# Substitutions in a minibinder against a DUF3145 family protein

The target is a DUF3145 family protein from Actinomycetes.

Target sequence: MTEYSPNACLALGRIADEISAGGPSGHEFLVELGYRVAGIPRGWQAWAVLATGGRSRIRGHGFRAELFDGTGGQARHFAGTARAVTLLGEGATLWISAKVRRDSEDSPDGQLTRLAVDFAAALLDGSLPAHESGDWIRDHLCA

Starting binder: SEIDEVLAYERRSPLSEEEVFFYGAYAQNLARSGRGSPAEIRRLVRRLRRLARRLGRRDTPRARAVYEAVEALLDGIQ

Modelled complex:
């Protein structure tokens, strides 16, 4: 079920805060965020659902203007791309975005992809602790 | 088995370029993690090579790029 939010970016940040309260690892955080925001399941079905892009469980506004693509699906895009890094790594995630999905680096979707990959990589290598993830989202993504 | 479920799912509809790539990456992940029997993994790899070759015959830059990427992933499995 998709919920429209007047500020989907702040809703994304609140979900990140909620997940982080449980003290997850960076990997666990990304799995849960992808599930709650983009509907990406655990297990092998994650690979199939990610290949289709997942689905928006949150839609709406609140993202920076340069990230707006006219659809209100930025939360799904961000969380799904971040989840893909846990399975493919940074390079393959960027490659498929650029070569298969044709998201140019300058487009809103391309910029959001880069931000999602940077976010996921930082959580996975520990340079961004999970409890700081909500602030990261608000600082980098929200208007 | 999980691989049987994946093969059954794949048979239900044609896969997009993106889906073939993700399944190639999945197969590599299985092989590296030690999940699945060698025989099951070989079955999955044979099916994916067939799907990848079909993409290569489309003769578009996107399909060829996916074909080459999937072949590289599968070559790492044996």
């Amino acid at each position: 079920m998709t919920e429209y939010s007047p500020n989907a970016c702040l809703a994304l940040g609140r979900i990140a805060d909620e997940i982080s309260a449980g003290g997850p690892s960076g990997h666990e955080f990304l799995v849960e965020l992808g599930y709650r925001v983009a509907g990406i399941p655990r297990g092998w079905q994650a690979w199939a659902v990610l290949a289709t892009g997942g689905r928006s469980r949150i839609r709406g506004h609140g993202f920076r203007a340069e990230l707006f693509d006219g659809t209100g699906g930025q939360a799904r895009h961000f969380a799904g791309t971040a989840r893909a890094v846990t399975l493919l790594g940074e390079g393959a995630t960027l490659w498929i975005s650029a070569k298969v999905r044709r998201d140019s680096e300058d487009s809103p979707d391309g910029q959001l992809t880069r931000l999602a990959v940077d976010f996921a990589a930082a959580l996975l290598d520990g340079s961004l602790p999970a409890h700081e993830s909500g602030d990261w989202i608000r600082d980098h993504l929200c208007a | 088995s999980e691989i049987d479920e994946v093969l059954a799912y794949e048979r239900r509809s044609p896969l997009s370029e993106e889906e073939v790539f993700f399944y190639g990456a999945y197969a590599q992940n299985l092989a590296r993690s030690g999940r699945g029997s060698p025989a099951e993994i070989r079955r999955l790899v044979r099916r994916l090579r067939r799907l990848a070759r079909r993409l290569g015959r489309r003769d578009t830059p996107r399909a060829r790029a996916v074909y080459e990427a999937v072949e590289a992933l599968l070559d790492g499995i044996q």

All structures here are modelled rather than measured, so every effect on binding is a prediction.

## Variant 1

The binder's second helix takes tyrosine in place of Glu18, valine in place of Phe21, methionine in place of Phe22 and tryptophan in place of Tyr23. In the starting design, Glu18 forms a salt bridge with target Arg101, both phenylalanines touch target Leu88 and Ile96, and Tyr23 meets target Ala48.

The variant scores far below the start and has no reliable placement on the target. Losing both phenyl rings and a charge may be responsible, but the effects cannot be separated.

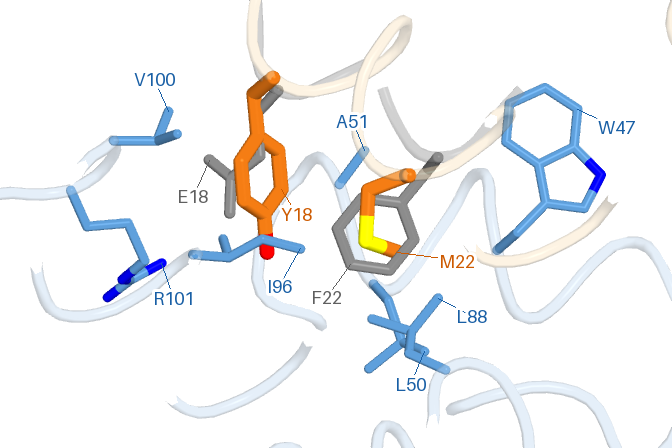
Methionine in place of Phe22 and tyrosine in place of Glu18 (old side chains gray, new orange), with target Leu88, Ile96 and Arg101 in blue. Here and below, any dashes link polar atoms that lie close in one sampled model; the description keeps to bonds found in a majority of the models.

## Variant 2

The same helix takes isoleucine in place of Glu19, tyrosine in place of Phe22, asparagine in place of Ala25 and tryptophan in place of Tyr26. The old residues together cover target Trp44, Trp47, Leu50, Ala51, Leu88 and Ile96.

Predicted binding is much stronger, and this becomes the parent sequence. Ile19 offers target Ala51 a nonpolar neighbour, Asn25 reaches target Leu88 as well as Trp47, and Trp26 adds target Ala48. Tyr22 retains target Leu50, Ala51 and Leu88. A better fit to this hydrophobic surface is plausible, though the credit belongs to the group.

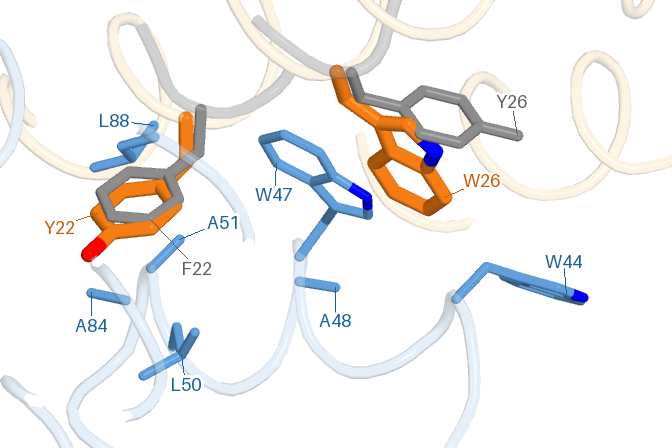
Tyrosine in place of Phe22 and tryptophan in place of Tyr26, with target Trp44, Trp47 and Leu88.

## Variant 3

Alanine returns in place of Asn25, which touches target Trp47 and Leu88. The variant ranks far lower than the parent sequence. Alanine only grazes those residues, suggesting that a methyl group is too short to fill the space.

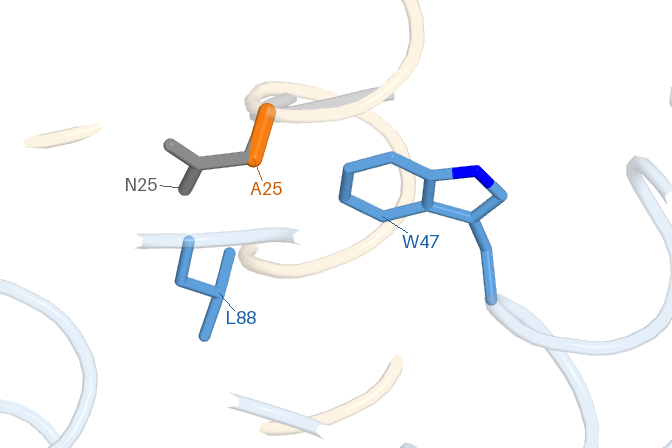
Alanine in place of Asn25, with target Trp47 and Leu88.

## Variant 4

Alanine goes in place of Glu18, which lies against target Val100 and pairs with target Arg101. This comes out far behind in the prediction. Ala18 touches target Ala51 instead, and binder Arg62 loses contact with target Arg102. Glutamate's reach, its charge or both probably suit this arginine-bearing edge of the site.

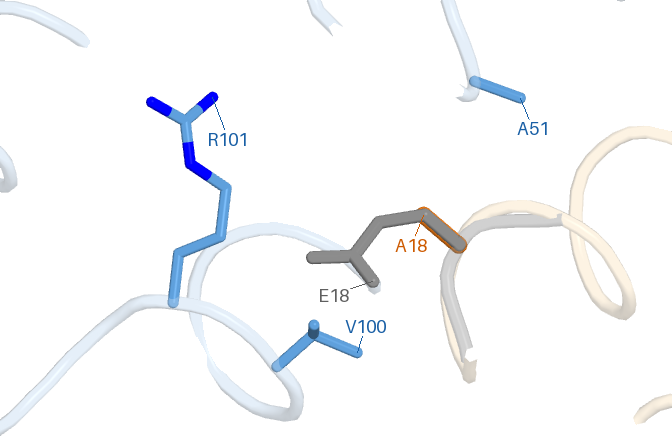
Alanine in place of Glu18, with target Ala51, Val100 and Arg101.

## Variant 5

This variant has leucine in place of Asn25, the neighbour of target Trp47 and Leu88. It scores far below the parent sequence, and its position on the target is uncertain. Leucine is similar in size and more hydrophobic, so asparagine's flat, polar amide may matter, although no hydrogen bond to the target is seen.

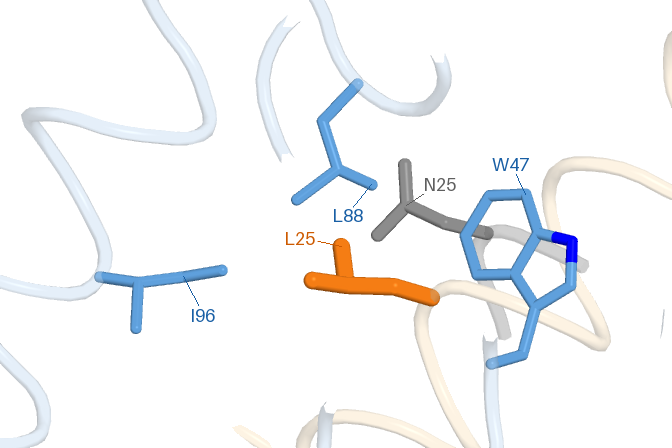
Leucine in place of Asn25, with target Trp47, Leu88 and Ile96.

## Variant 6

The substitutions are asparagine in place of Tyr9, glutamine in place of Glu18, proline in place of Tyr22 and valine in place of Arg62. Tyr9 touches target Trp44, Gln45 and Ala48, Glu18 pairs with target Arg101, and Tyr22 meets target Leu88. Arg62 hydrogen-bonds to the backbone of target Val100.

Predicted binding is far weaker, with no dependable bound structure. Proline probably disturbs the second helix, and valine's side chain cannot donate a hydrogen bond, but neither is tested alone.

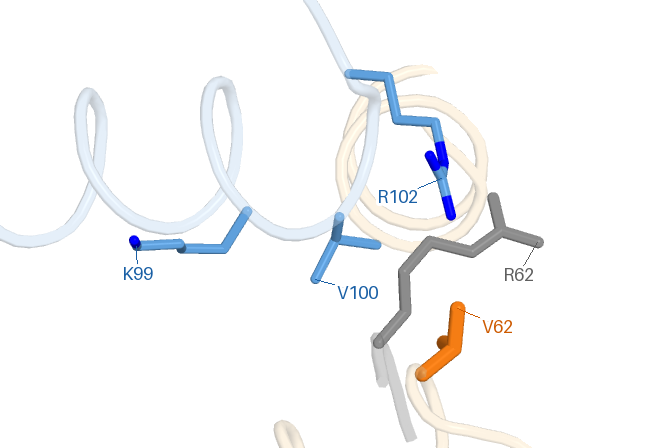
Valine in place of Arg62, overlaid on the parent's pose, with target Lys99, Val100 and Arg102.

## Variant 7

Isoleucine goes in place of Glu2, a first-helix residue resting on target Trp44. The variant ranks much lower and cannot be placed reliably. The contact does not explain this, though glutamate near a helix's N-terminus often stabilizes that helix.

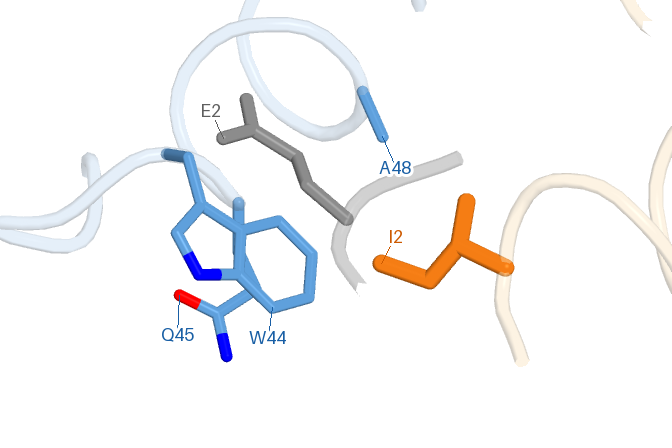
Isoleucine in place of Glu2, overlaid on the parent's pose, with target Trp44, Gln45 and Ala48.

## Variant 8

The binder takes arginine in place of Ile19, phenylalanine in place of both Tyr22 and Tyr23, and alanine in place of Asn25. The first three all touch target Ala51, while Asn25 meets target Trp47 and Leu88.

It falls far behind in the prediction, leaving the binding geometry unresolved. Ala25 is already costly alone, and a charge beside target Ala51 may add to the penalty.

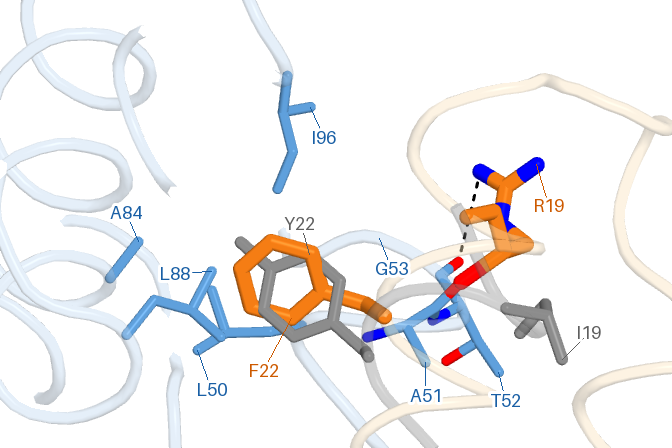
Phenylalanine in place of Tyr22 and arginine in place of Ile19, with target Leu50, Ala51 and Leu88.

## Variant 9

Arginine in place of Glu2 reverses the charge of a residue touching target Trp44. The result scores far below the parent sequence, without a trustworthy pose. Since hydrophobic and positive replacements both lose, the acid itself may matter, perhaps for helix stability.

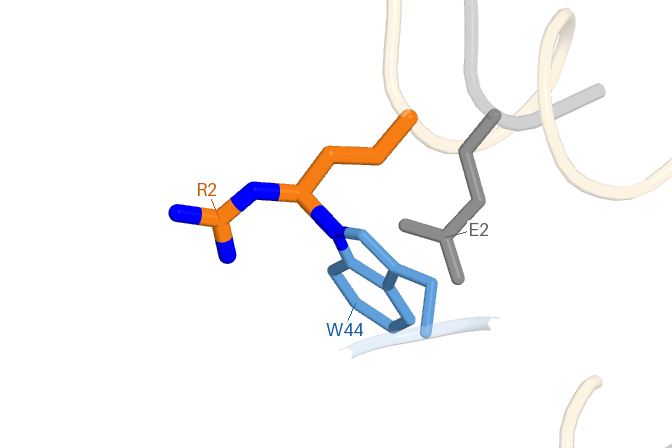
Arginine in place of Glu2, with target Trp44.

## Variant 10

This combines phenylalanine in place of Tyr22, isoleucine in place of Tyr23, alanine in place of Asn25 and tyrosine in place of Trp26. The old residues cover target Trp44, Trp47, Ala48, Leu50, Ala51 and Leu88.

The variant ranks lower. Phe22 adds target Trp47 and Ile96, but Ile23 finds no lasting contact, Ala25 loses target Leu88 and Tyr26 loses target Ala48. Thinner coverage may explain the drop. It is smaller than with Ala25 alone, so the effects apparently depend on their neighbours.

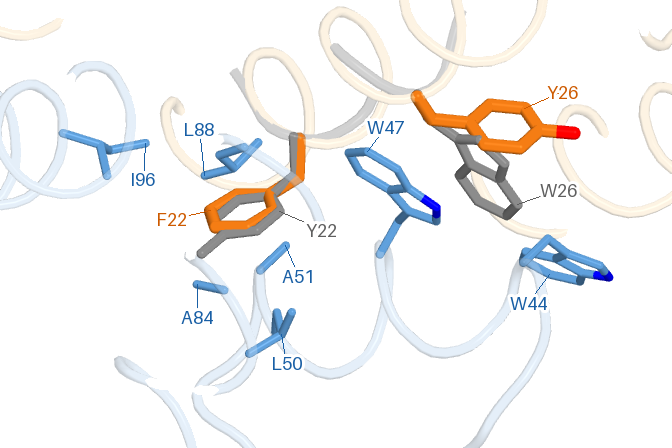
Phenylalanine in place of Tyr22 and tyrosine in place of Trp26, with target Trp44, Trp47 and Ile96.

## Variant 11

Here the binder has arginine in place of Tyr9, serine in place of Glu18, tryptophan in place of Tyr22 and leucine in place of Ala69. The old residues' target partners include Trp44, Arg101, Leu88 and Trp95, respectively.

Predicted binding is much weaker, and no clear arrangement emerges. Crowding at binder positions 22 and 69 is possible, and losing Glu18 is suspect given variant 4.

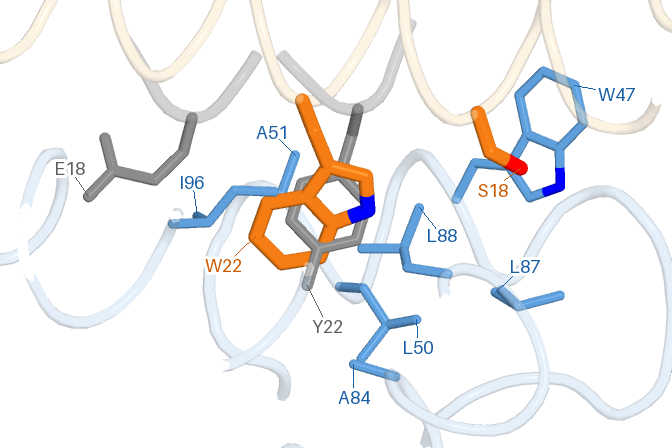
Tryptophan in place of Tyr22 and serine in place of Glu18, with target Trp47, Ala51 and Leu88.

## Variant 12

The substitutions are serine in place of Phe21, tyrosine in place of Asn25, glutamine in place of Arg62 and leucine in place of Ala65. Phe21 sits among target Leu88, Ala92, Trp95 and Ile96. The others touch target Trp47, Val100 and Trp95, respectively.

This scores far below the parent sequence, and the modelled complex is unreliable. Serine would leave a hydrophobic patch poorly covered, though any of the four could contribute.

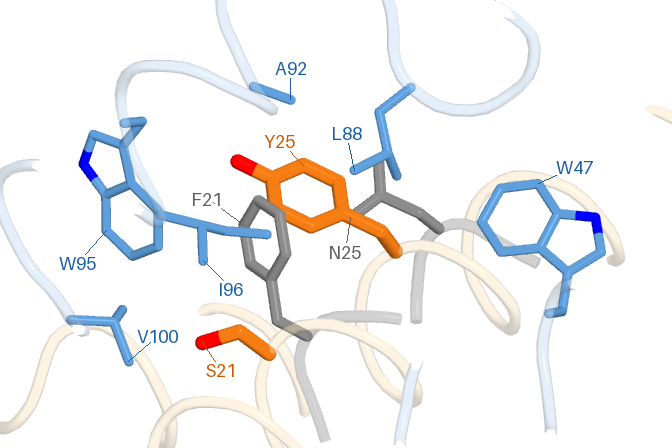
Tyrosine in place of Asn25 and serine in place of Phe21, with target Trp47, Leu88 and Trp95.

## Variant 13

Methionine goes in place of Ala65, which faces target Trp95 from the binder's fourth helix. It comes out behind in the prediction. Met65 touches target Lys99 instead, suggesting that the longer chain fits less comfortably against the tryptophan.

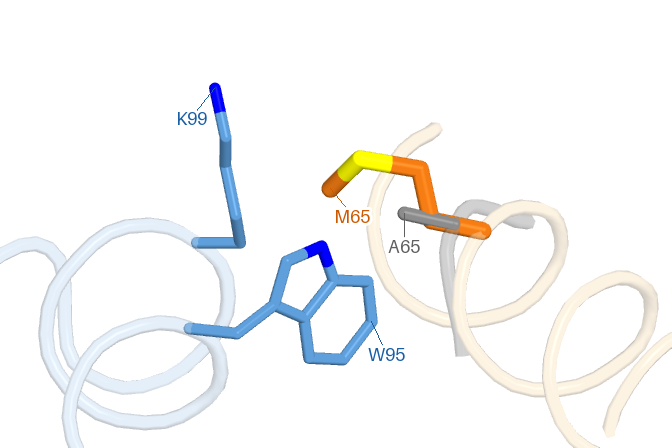
Methionine in place of Ala65, with target Trp95 and Lys99.

## Variant 14

The binder takes tryptophan in place of Tyr9, proline in place of Glu17, arginine in place of Trp26 and isoleucine in place of Val66. Tyr9 and Trp26 share target Trp44 and Ala48, Glu17 touches target Val100, and Val66 meets target Trp95.

The variant ranks far lower, with its placement in doubt. Trading Trp26's broad ring for a charge is one plausible cause among several.

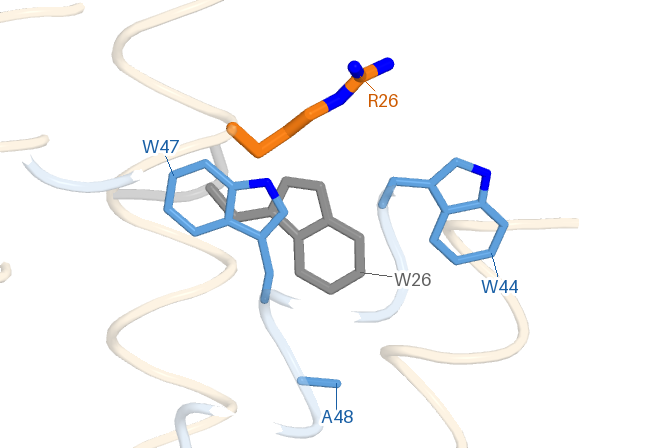
Arginine in place of Trp26, overlaid on the parent's pose, with target Trp44, Trp47 and Ala48.

## Variant 15

Leucine goes in place of Tyr22, which contacts target Leu50, Ala51 and Leu88. Predicted binding is far weaker, and the model settles on no convincing complex. Hydrophobicity alone seems insufficient, as leucine lacks tyrosine's ring, reach and hydroxyl.

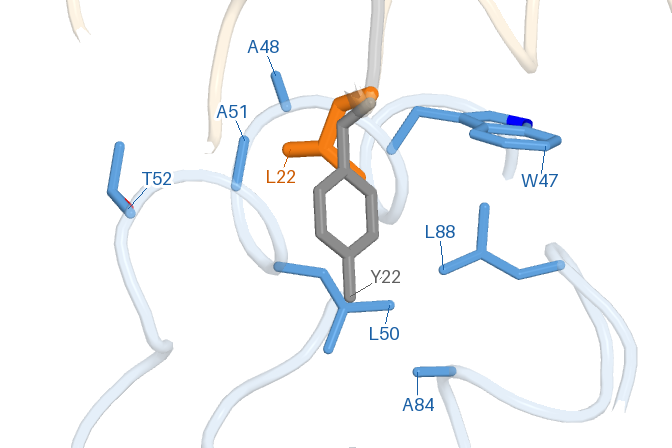
Leucine in place of Tyr22, overlaid on the parent's pose, with target Leu50, Ala51 and Leu88.

## Variant 16

Phenylalanine goes in place of Tyr23, which touches target Ala48 and Ala51. The variant scores above the parent sequence and takes over that role.

Phe23 keeps target Ala48 and exchanges target Ala51 for Trp44 and Trp47. Binder Glu5 regains a hydrogen bond to target Trp44, while binder Asn25 loses target Trp47. Removing the hydroxyl probably lets the ring settle against the tryptophans.

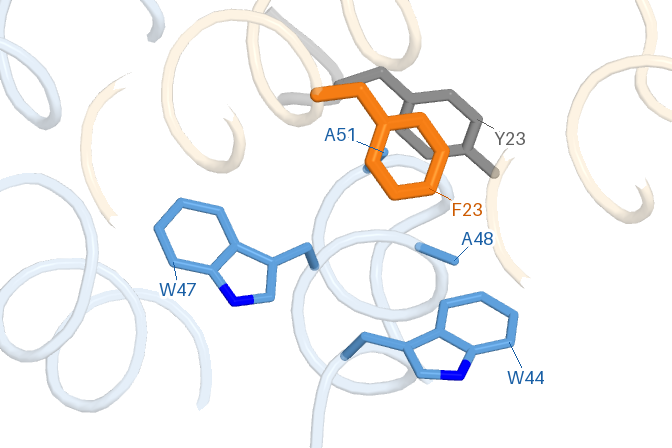
Phenylalanine in place of Tyr23, with target Trp44, Trp47, Ala48 and Ala51.

## Variant 17

Phenylalanine goes in place of Tyr22, which now touches target Trp47, Leu50, Ala51, Leu88 and Ile96. This ranks far lower than the new parent sequence and lacks a reliable pose. Only the hydroxyl is removed, so it appears important, but the contacts show no hydrogen bond to explain why.

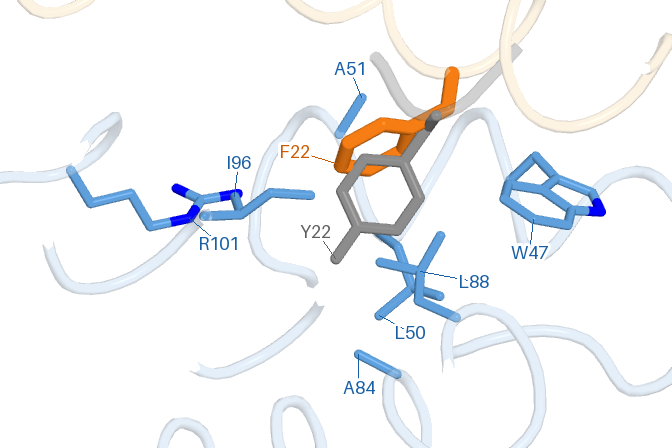
Phenylalanine in place of Tyr22, with target Trp47, Leu50, Leu88 and Ile96.

## Variant 18

This combines tryptophan in place of Tyr9, phenylalanine in place of both Tyr22 and Trp26, and methionine in place of Ala65. Tyr9 and Trp26 touch target Trp44, Tyr22 occupies the patch around target Leu88, and Ala65 faces target Trp95.

It comes out far behind in the prediction. Phe22 keeps tyrosine's partners, Met65 adds target Lys99, and Glu18 recovers a salt bridge to target Arg101 that the parent sequence now lacks. However, binder positions 9, 23 and 26 all lose target Trp44, which may compound the cost of Phe22.

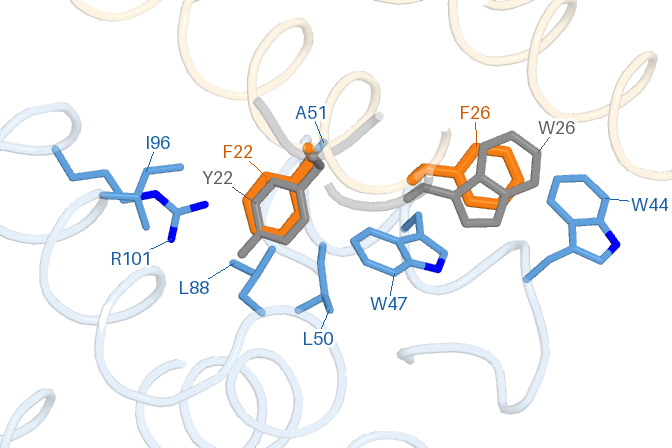
Phenylalanine in place of Tyr22 and Trp26, with target Trp44, Trp47 and Leu88.

## Variant 19

The binder takes arginine in place of Glu5, aspartate in place of Glu18, tyrosine in place of Phe21 and valine in place of Phe23. Glu5 hydrogen-bonds to target Trp44, and the others touch target Val100, Trp95 and Trp47, respectively.

Predicted binding is much weaker, and the new contacts cannot be assigned reliably. Losing Glu5's hydrogen-bond acceptor and Phe23's ring could loosen the hold on target Trp44, though neither substitution is isolated.

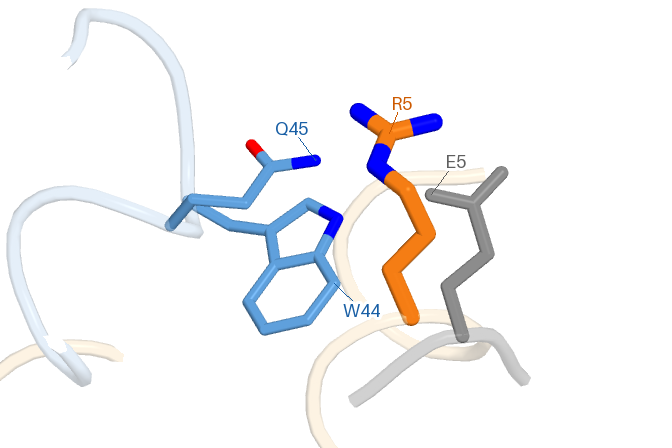
Arginine in place of Glu5, overlaid on the parent's pose, with target Trp44 and Gln45.

## The resulting design and what the target wants

The best design is variant 16, which ranks far higher than the start and carries Ile19, Tyr22, Phe23, Asn25 and Trp26.

Final binder: SEIDEVLAYERRSPLSEEIVFYFGNWAQNLARSGRGSPAEIRRLVRRLRRLARRLGRRDTPRARAVYEAVEALLDGIQ

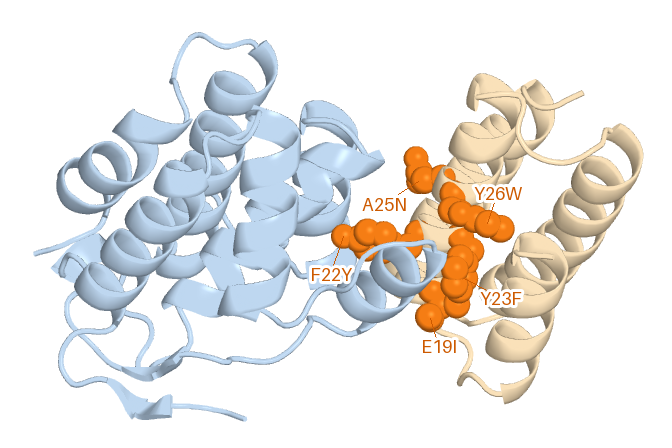
The final complex, with the target pale blue, the binder pale orange and side chains that differ from the start as orange spheres.

The predictions favor an aromatic face on the binder's second helix. Phe23 and Trp26 cover target Trp44 and Trp47, Tyr22 sits among target Leu50, Ala51 and Leu88, and Phe21 meets target Trp95 and Ile96. Single substitutions support tyrosine at 22 over phenylalanine or leucine, and phenylalanine at 23 over tyrosine. Support for Ile19, Phe21 and Trp26 comes only from contacts and grouped substitutions.

Around that face, the predictions favor glutamate at binder positions 2 and 18, asparagine at 25, and a small alanine at 65 against target Trp95. Binder Glu5 and Arg62 supply hydrogen bonds to target Trp44 and the Val100 backbone, although neither is tested alone.

The main thing to avoid is assuming that this hydrophobic site rewards any nonpolar side chain. Isoleucine at binder position 2, alanine at 18, leucine or phenylalanine at 22, alanine or leucine at 25, and methionine at 65 each weaken predicted binding.